# A nanobody against a Pseudomonas response regulator

A tryptophan, the only one in the target sequence, sits on a helix among leucines, lysines and a phenylalanine. This patch of a Pseudomonas response regulator transcription factor is the site addressed by the binder, a nanobody (VHH).

Target, possibly a single domain of the protein: MKKNNKDLTKREHEVLQLLLQGETNKRIALMLGISDFTVREYVSSILRKKGANSRWKLFTEKLNKP

Starting nanobody: QVQLQESGGGLVQPGGSLRLSCAASGDISGVGIMGWYRQAPGHQRELVAVKLSRQDPAYTESVKGRFTISRDNARKMVYLQMNSLKPEDTAVYYCNALRATITPGSEEYYVYWGQGTQVTVSS

Folding the sequences together gives this model.
Amino acid sequence: MKKNNKDLTKREHEVLQLLLQGETNKRIALMLGISDFTVREYVSSILRKKGANSRWKLFTEKLNKP
Amino acid sequence: QVQLQESGGGLVQPGGSLRLSCAASGDISGVGIMGWYRQAPGHQRELVAVKLSRQDPAYTESVKGRFTISRDNARKMVYLQMNSLKPEDTAVYYCNALRATITPGSEEYYVYWGQGTQVTVSS
């Protein structure tokens, strides 16, 4: 049985989109009207749910598709 | 969509330098991540460098301090400056780019690849 905590929330999807556009946490915070700390919590949650130990790993795995 | 074309490869002696260029055409809005990969004969394709639009680039360990990726959005260009080249850098070098569209219930990823440019480091 898959856990529901692996599904991204609406806000996590918004943060993920901006991450994949190459935005910094500070920039994302400004764009979404939230704190830098809150963005870091979203990023941490996204990485955990995607099984990535870093944003670098998340990006490079997506880029390395044929 | 997005098309990528590499240039600047060639034959160079150990210790030499080359600058690879990747020209993008089409709509590159929303393309926040671009990179360089390389593939040597008999080996799997490997990451060399990645550039995000607003963050410092990242490199695989074997090229740190020798290679520099840069991006010129106005000219739709990505570059790879390769210094202190070694025979083990011999490979076909590919430029690539990622566009992602993320909405609740949908994660769509589009990866674009160039045709590659050969780099040969040989005495």
């Amino acid at each position: 049985m898959k856990k529901n905590n692996k599904d991204l929330t609406k806000r996590e999807h918004e943060v993920l989109q901006l991450l994949l556009q190459g935005e910094t946490n500070k920039r994302i915070a400004l764009m979404l009207g939230i704190s830098d700390f809150t963005v870091r919590e979203y990023v941490s949650s996204i990485l955990r749910k995607k099984g990535a130990n870093s944003r670098w790993k998340l990006f490079t795995e997506k880029l390395n598709k044929p | 969509q997005v098309q990528l074309q590499e240039s600047g490869g060639g034959l160079v002696q150990p210790g030499g330098s080359l600058r690879l260029s990747c020209a993008a055409s089409g709509d590159i809005s929303g393309v926040g991540i671009m990179g360089w990969y390389r593939q040597a004969p008999g080996h799997q394709r490997e990451l060399v460098a990645v550039k995000l639009s607003r963050q410092d680039p990242a490199y695989t360990e074997s090229v740190k301090g020798r290679f520099t990726i840069s991006r010129d959005n106005a000219r739709k260009m990505v570059y790879l400056q390769m210094n202190s080249l070694k025979p083990e850098d011999t490979a076909v070098y590919y430029c690539n780019a990622l566009r992602a569209t993320i909405t609740p219930g949908s994660e769509e990823y589009y990866v674009y690849w160039g045709q590659g440019t050969q780099v040969t480091v040989s005495s």

All structures are modelled, and every effect reflects how a prediction rates the interface, with no experiment to confirm it. Numbering runs sequentially along each chain, without an antibody scheme. Each mutant is made from and compared with the baseline, the best design so far.

## Thr101→Val

What happens when this CDR3 threonine trades its hydroxyl for a methyl? The substitution is predicted to be neutral. Both similarly shaped side chains only graze target Gln17, so the hydroxyl appears to add little. The baseline keeps threonine.

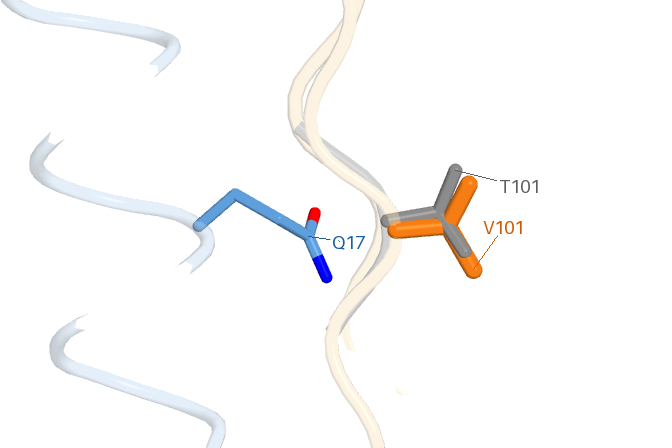
Thr101→Val beside target Gln17, with the old side chain gray, the new one orange and target residues blue. In every panel, a dashed line is a polar contact in that particular model; the text goes by what most predictions agree on, which may be fewer bonds.

## Glu107→Val

How does valine compare with glutamate at this CDR3 position? The mutant is predicted to bind more weakly. Glu107 hydrogen-bonds to target His13 and forms a salt bridge with target Lys50. The mutant cannot be placed reliably, but valine's side chain can make neither interaction, which probably explains the loss. Glutamate stays.

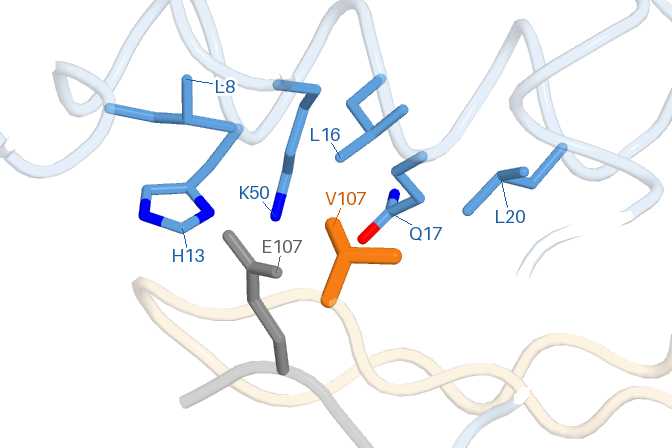
Glu107→Val with target His13, Lys50 and nearby residues.

## Ile102→Val/Tyr109→Val

What follows from shrinking two CDR3 side chains together? This mutant is expected to be a weaker binder. Ile102 rests against target His13, Leu16, Gln17 and Leu20, while Tyr109 lies on target Leu20 and Lys62. Shorter side chains may leave gaps, but the new pose is uncertain and neither substitution can be blamed alone. Both are dropped.

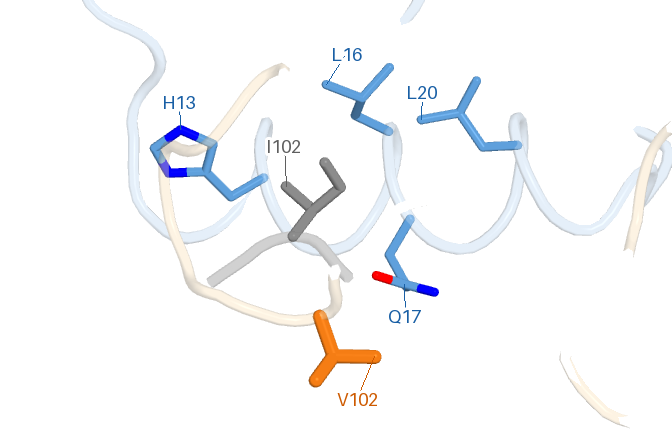
Ile102→Val overlaid on the baseline pose, with target His13, Leu16, Gln17 and Leu20.

## Ile102→Phe

And what does an aromatic ring do at the same CDR3 position? It is predicted to be damaging. Isoleucine fits against the target helix and hydrogen-bonds through its backbone to target Gln17. No dependable pose emerges with phenylalanine, which suggests that shape matters here as well as hydrophobicity. Ile102 remains.

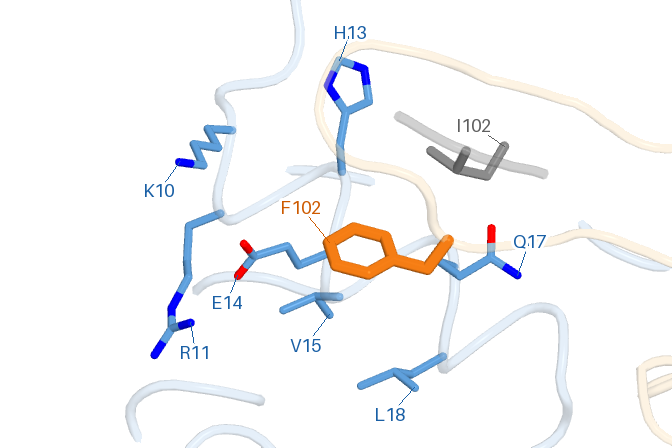
Ile102→Phe overlaid on the baseline pose, near target Lys10, His13, Glu14 and Gln17.

## Val50→Ser/Tyr109→Asp

How do small polar residues in CDR2 and CDR3 fare together? The mutant is predicted to bind far more weakly, and its placement is uncertain. Serine removes the nonpolar surface that Val50 presents to target Trp56 and Leu63, and aspartate removes the ring lying on target Leu20 and Lys62. Either loss could matter, and neither substitution is kept.

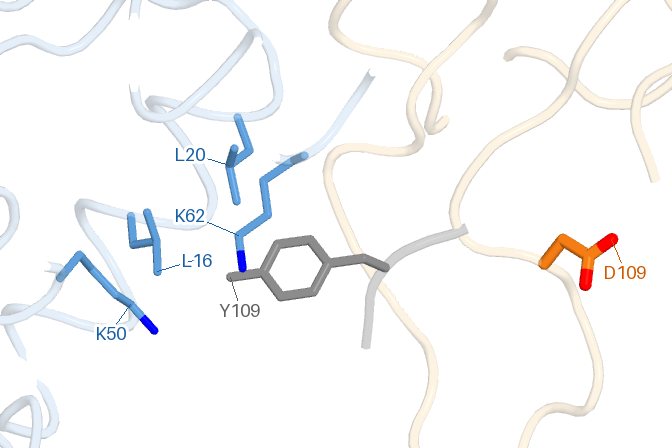
Tyr109→Asp overlaid on the baseline pose, with target Leu16, Leu20, Lys50 and Lys62.

## Thr103→Ser

What is the effect of removing a methyl from this CDR3 residue? The substitution is predicted to be tolerated, with no clear gain. Threonine and serine both just brush target His13, so there seems little to lose. The baseline is unchanged.

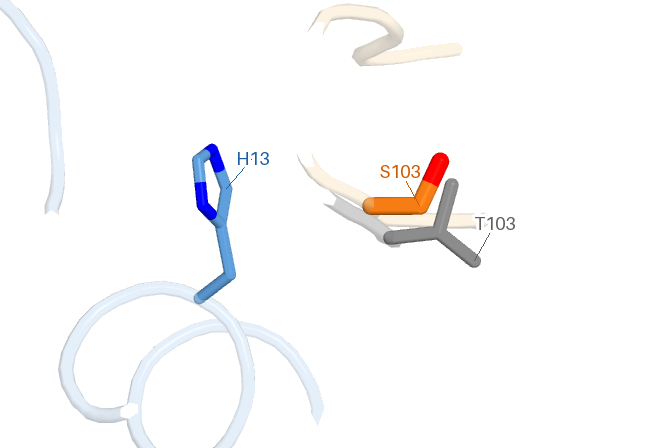
Thr103→Ser beside target His13.

## Val111→Arg

What does a long, positive side chain do late in CDR3? Its effect is predicted to be neutral. Valine only skims target Lys62, Leu63 and Lys65, whereas arginine hydrogen-bonds to the Lys62 backbone and leans on Lys65. Binder Arg45 meanwhile loses its hydrogen bond to target Asn64, perhaps offsetting the gain. Valine stays.

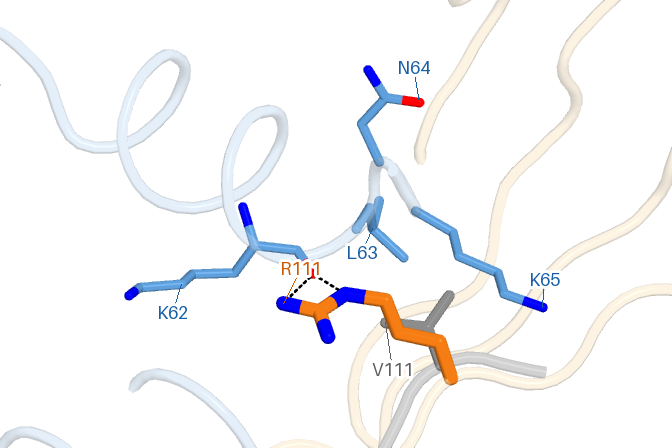
Val111→Arg with target Lys62, Leu63, Asn64 and Lys65.

## Tyr109→Glu

How does glutamate compare with this CDR3 tyrosine? The mutant is predicted to bind more tightly and becomes the baseline. Glu109 gives up tyrosine's contact with target Leu20 but still rests on target Lys62, and it forms salt bridges with both Lys62 and Lys65. Binder Arg45 also gains a hydrogen bond to the target Asn64 backbone.

Charge pairing is the likely benefit. The earlier aspartate may have been too short, or Val50→Ser may have masked its effect.

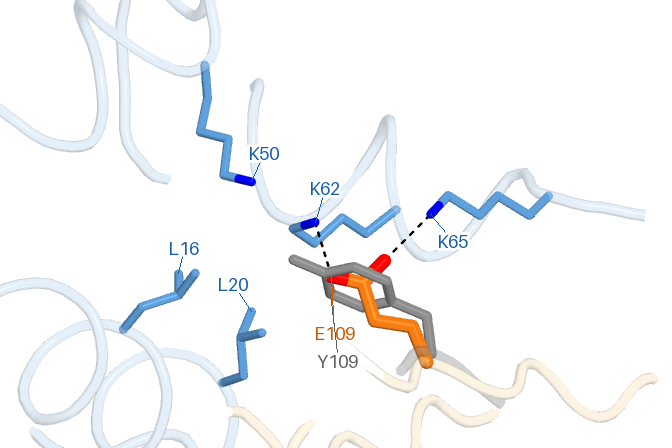
Tyr109→Glu with target Leu16, Leu20, Lys50, Lys62 and Lys65.

## Val50→Ile/Leu52→Ala

What happens when one CDR2 side chain grows and another shrinks? The pair is predicted to be advantageous, and both enter the baseline. Ile50 keeps valine's contacts with target Trp56 and Leu63 and adds Phe59 and Thr60. Ala52 trades leucine's contacts with target Gly22 and Phe59 for one with Trp56. Binder Gln55 also reaches that ring, while binder Arg45 loses its new backbone bond.

A closer fit around the tryptophan is plausible, though the credit cannot be divided between the substitutions.

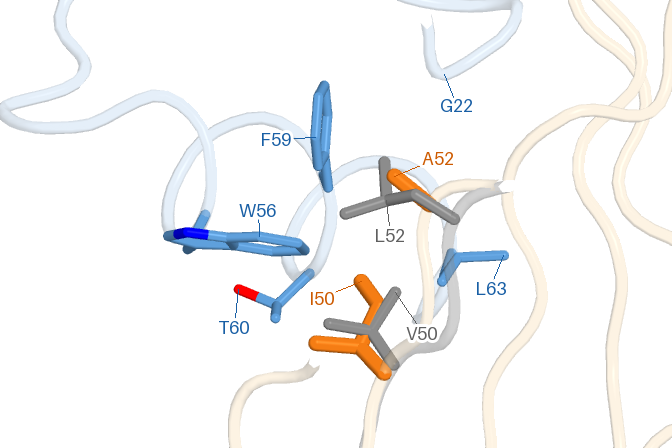
Val50→Ile/Leu52→Ala with target Gly22, Trp56, Phe59, Thr60 and Leu63.

## Val111→Thr

What does a hydroxyl do at this CDR3 position? The substitution is predicted to be neutral and is not adopted. Valine now rests on target Leu63, and threonine keeps that contact while hydrogen-bonding to the target Lys62 backbone. However, binder Leu98 loses touch with Leu63, and binder Ala100 loses its backbone bond to target Gln17. As with arginine, gains and losses seem to cancel.

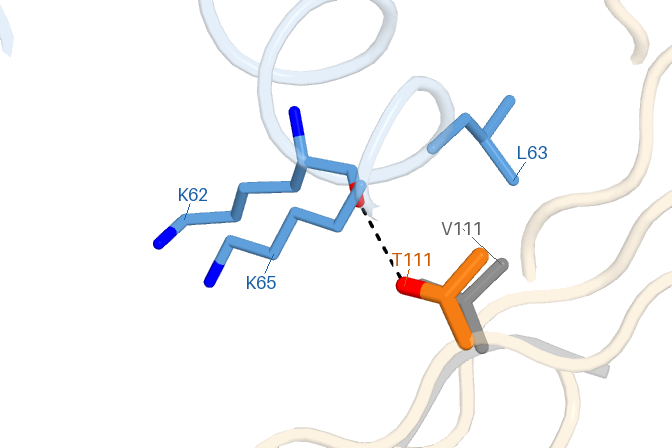
Val111→Thr with target Lys62, Leu63 and Lys65.

## Gly35→Ser/Pro104→Tyr

How does replacing a CDR1 glycine and a CDR3 proline turn out? The mutant is expected to be a much weaker binder, with no trustworthy pose. Gly35 only grazes target Leu63, and Pro104 is just within reach of target Lys10 and His13, so lost contacts explain little. Crowding or an altered backbone shape at either position could be responsible. Both original residues stay.

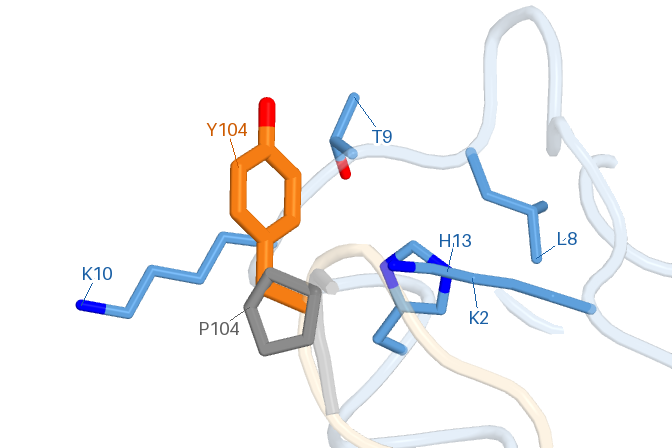
Pro104→Tyr near target Leu8, Thr9, Lys10 and His13.

## Ala58→Tyr

What comes of replacing this CDR2 methyl with a phenol ring? The substitution is predicted to be beneficial, and Tyr58 joins the baseline. Both residues contact target Trp56, so no new partner accounts for the gain. Tyrosine probably covers more of the flat indole ring than alanine can.

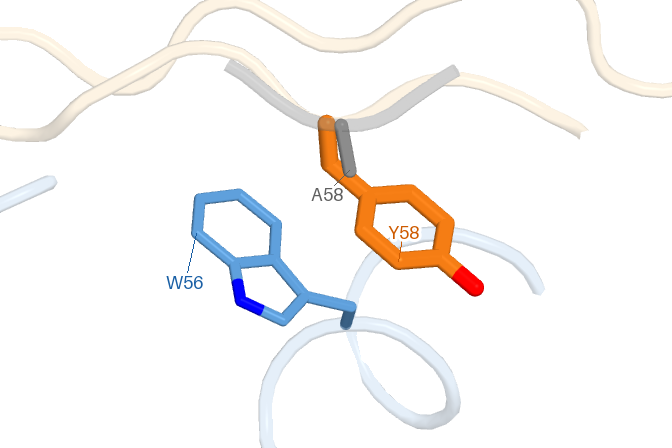
Ala58→Tyr beside target Trp56.

## Tyr58→Val/Val111→Gln

How do valine in CDR2 and glutamine in CDR3 work together? They are predicted to be severely damaging, and the model cannot settle on a pose. The mutant gives up the ring against target Trp56 and the valine against target Leu63. Since position 111 has tolerated other residues, suspicion falls on position 58, but the pair does not isolate it. Neither is carried forward.

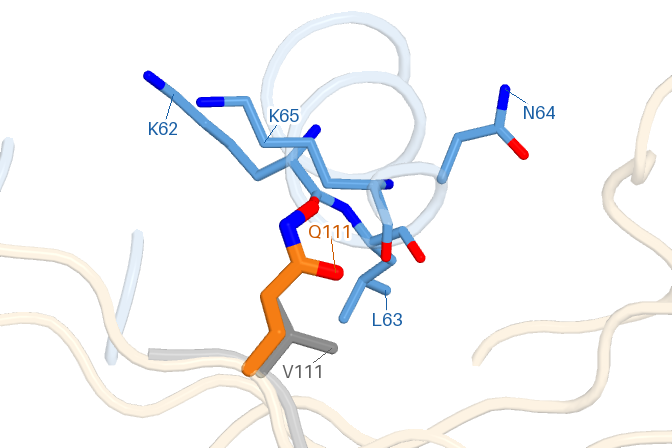
Val111→Gln with target Lys62, Leu63, Asn64 and Lys65.

## Tyr58→Glu

What does a negative charge do at this CDR2 position? The mutant is predicted to bind far more weakly, so tyrosine stays. Glutamate still contacts target Trp56, but a carboxylate is probably a poor substitute for a ring against the indole.

Distant contacts change too. Binder Gln55, Ala100 and Ile102 lose contacts with target Thr24, Gln17 and His13, respectively. Binder Leu98 gains one with target Leu20, and binder Glu107 and Glu109 reach Gln17, apparently without compensating.

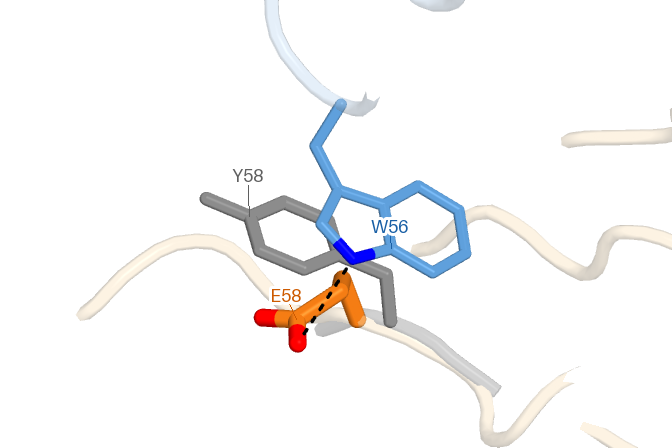
Tyr58→Glu beside target Trp56.

## Ser53→Lys

How does lysine compare with this CDR2 serine? It is predicted to be tolerated, without improving on the baseline, and is not kept. Serine sits at the fringe of target Gln21 and Gly22. Lysine lies against Gly22 and forms a salt bridge with target Glu23, and binder Gly30 gains a backbone bond to Gln21. The contacts do not explain why this brings no benefit, though binder Arg54 already pairs with Glu23.

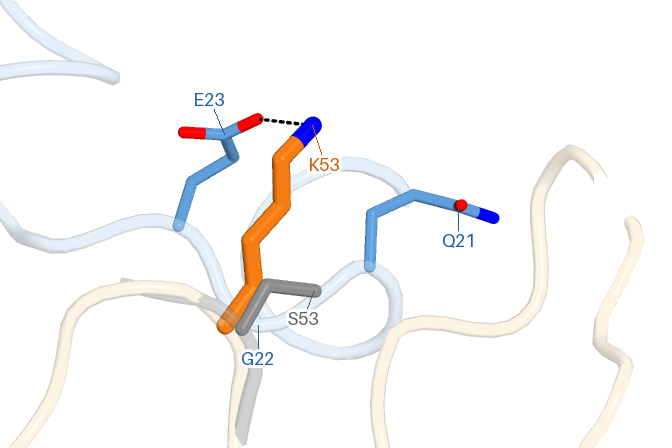
Ser53→Lys with target Gln21, Gly22 and Glu23.

## Gln55→Glu

What happens when this CDR2 amide becomes an acid? The substitution is predicted to be neutral. Both residues rest on target Thr24 and Trp56. Glutamate turns a hydrogen bond with target Arg55 into a salt bridge, and binder Arg54 settles against target Glu23. But glutamine's bonds to the target backbone at Gly22 and Glu23 disappear, making this a roughly even trade. The baseline keeps glutamine.

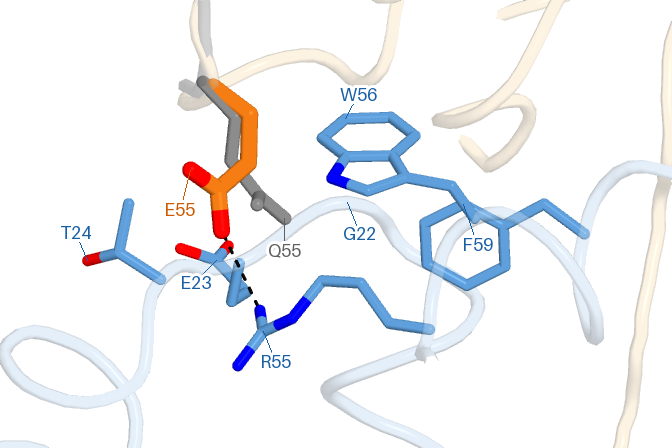
Gln55→Glu with target Gly22, Glu23, Thr24, Arg55, Trp56 and Phe59.

## Asn96→Tyr

What is the effect of tyrosine at the base of CDR3? It is predicted to be strongly deleterious and is not adopted. Asn96 rests on target Leu63 and hydrogen-bonds to its backbone. With tyrosine the pose shifts, and the new residue contacts target Phe59 and Glu61 instead, bonding to their backbones.

Binder Ile33 and Tyr37 both lose Leu63, and Tyr37 moves its hydrogen bond from the target backbone at Thr60 to Glu61. The ring seems too bulky for the original arrangement.

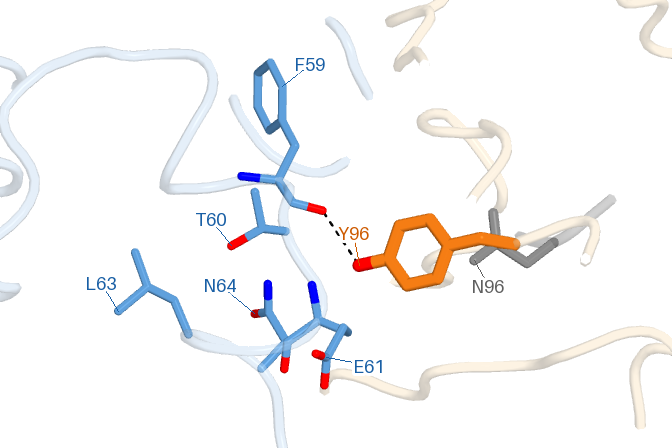
Asn96→Tyr with target Phe59, Thr60, Glu61, Leu63 and Asn64.

## What this target wants

The best design carries Val50→Ile/Leu52→Ala/Ala58→Tyr/Tyr109→Glu. It is predicted to bind far more tightly than the starting nanobody, with a confidently modelled interface.

Final nanobody: QVQLQESGGGLVQPGGSLRLSCAASGDISGVGIMGWYRQAPGHQRELVAIKASRQDPYYTESVKGRFTISRDNARKMVYLQMNSLKPEDTAVYYCNALRATITPGSEEEYVYWGQGTQVTVSS

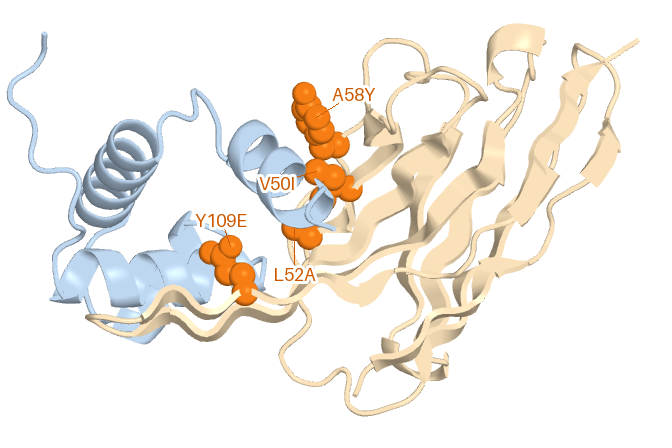
The final complex, with the target pale blue, the binder pale orange and side chains that differ from the start as orange spheres.

The predictions favor nonpolar cover for target Trp56, Phe59 and Leu63, supplied by an aromatic ring at binder position 58 and the Ile50/Ala52 pair. They also favor isoleucine at binder 102 against the target helix from His13 to Leu20, glutamate at binder 107 for target His13 and Lys50, and glutamate at binder 109 for target Lys62 and Lys65. The compact Asn96 suits the space beside target Leu63. Binder Ile33, Tyr37 and Arg54 also support the modelled interface but are untested.

Binder positions 53, 55, 101, 103 and 111 accept the single substitutions tried, and new polar contacts there bring no predicted gain. The predictions argue against an acid at 58, an aromatic ring at 96 or 102, removing the acid at 107, and replacing Gly35 and Pro104 together with larger residues.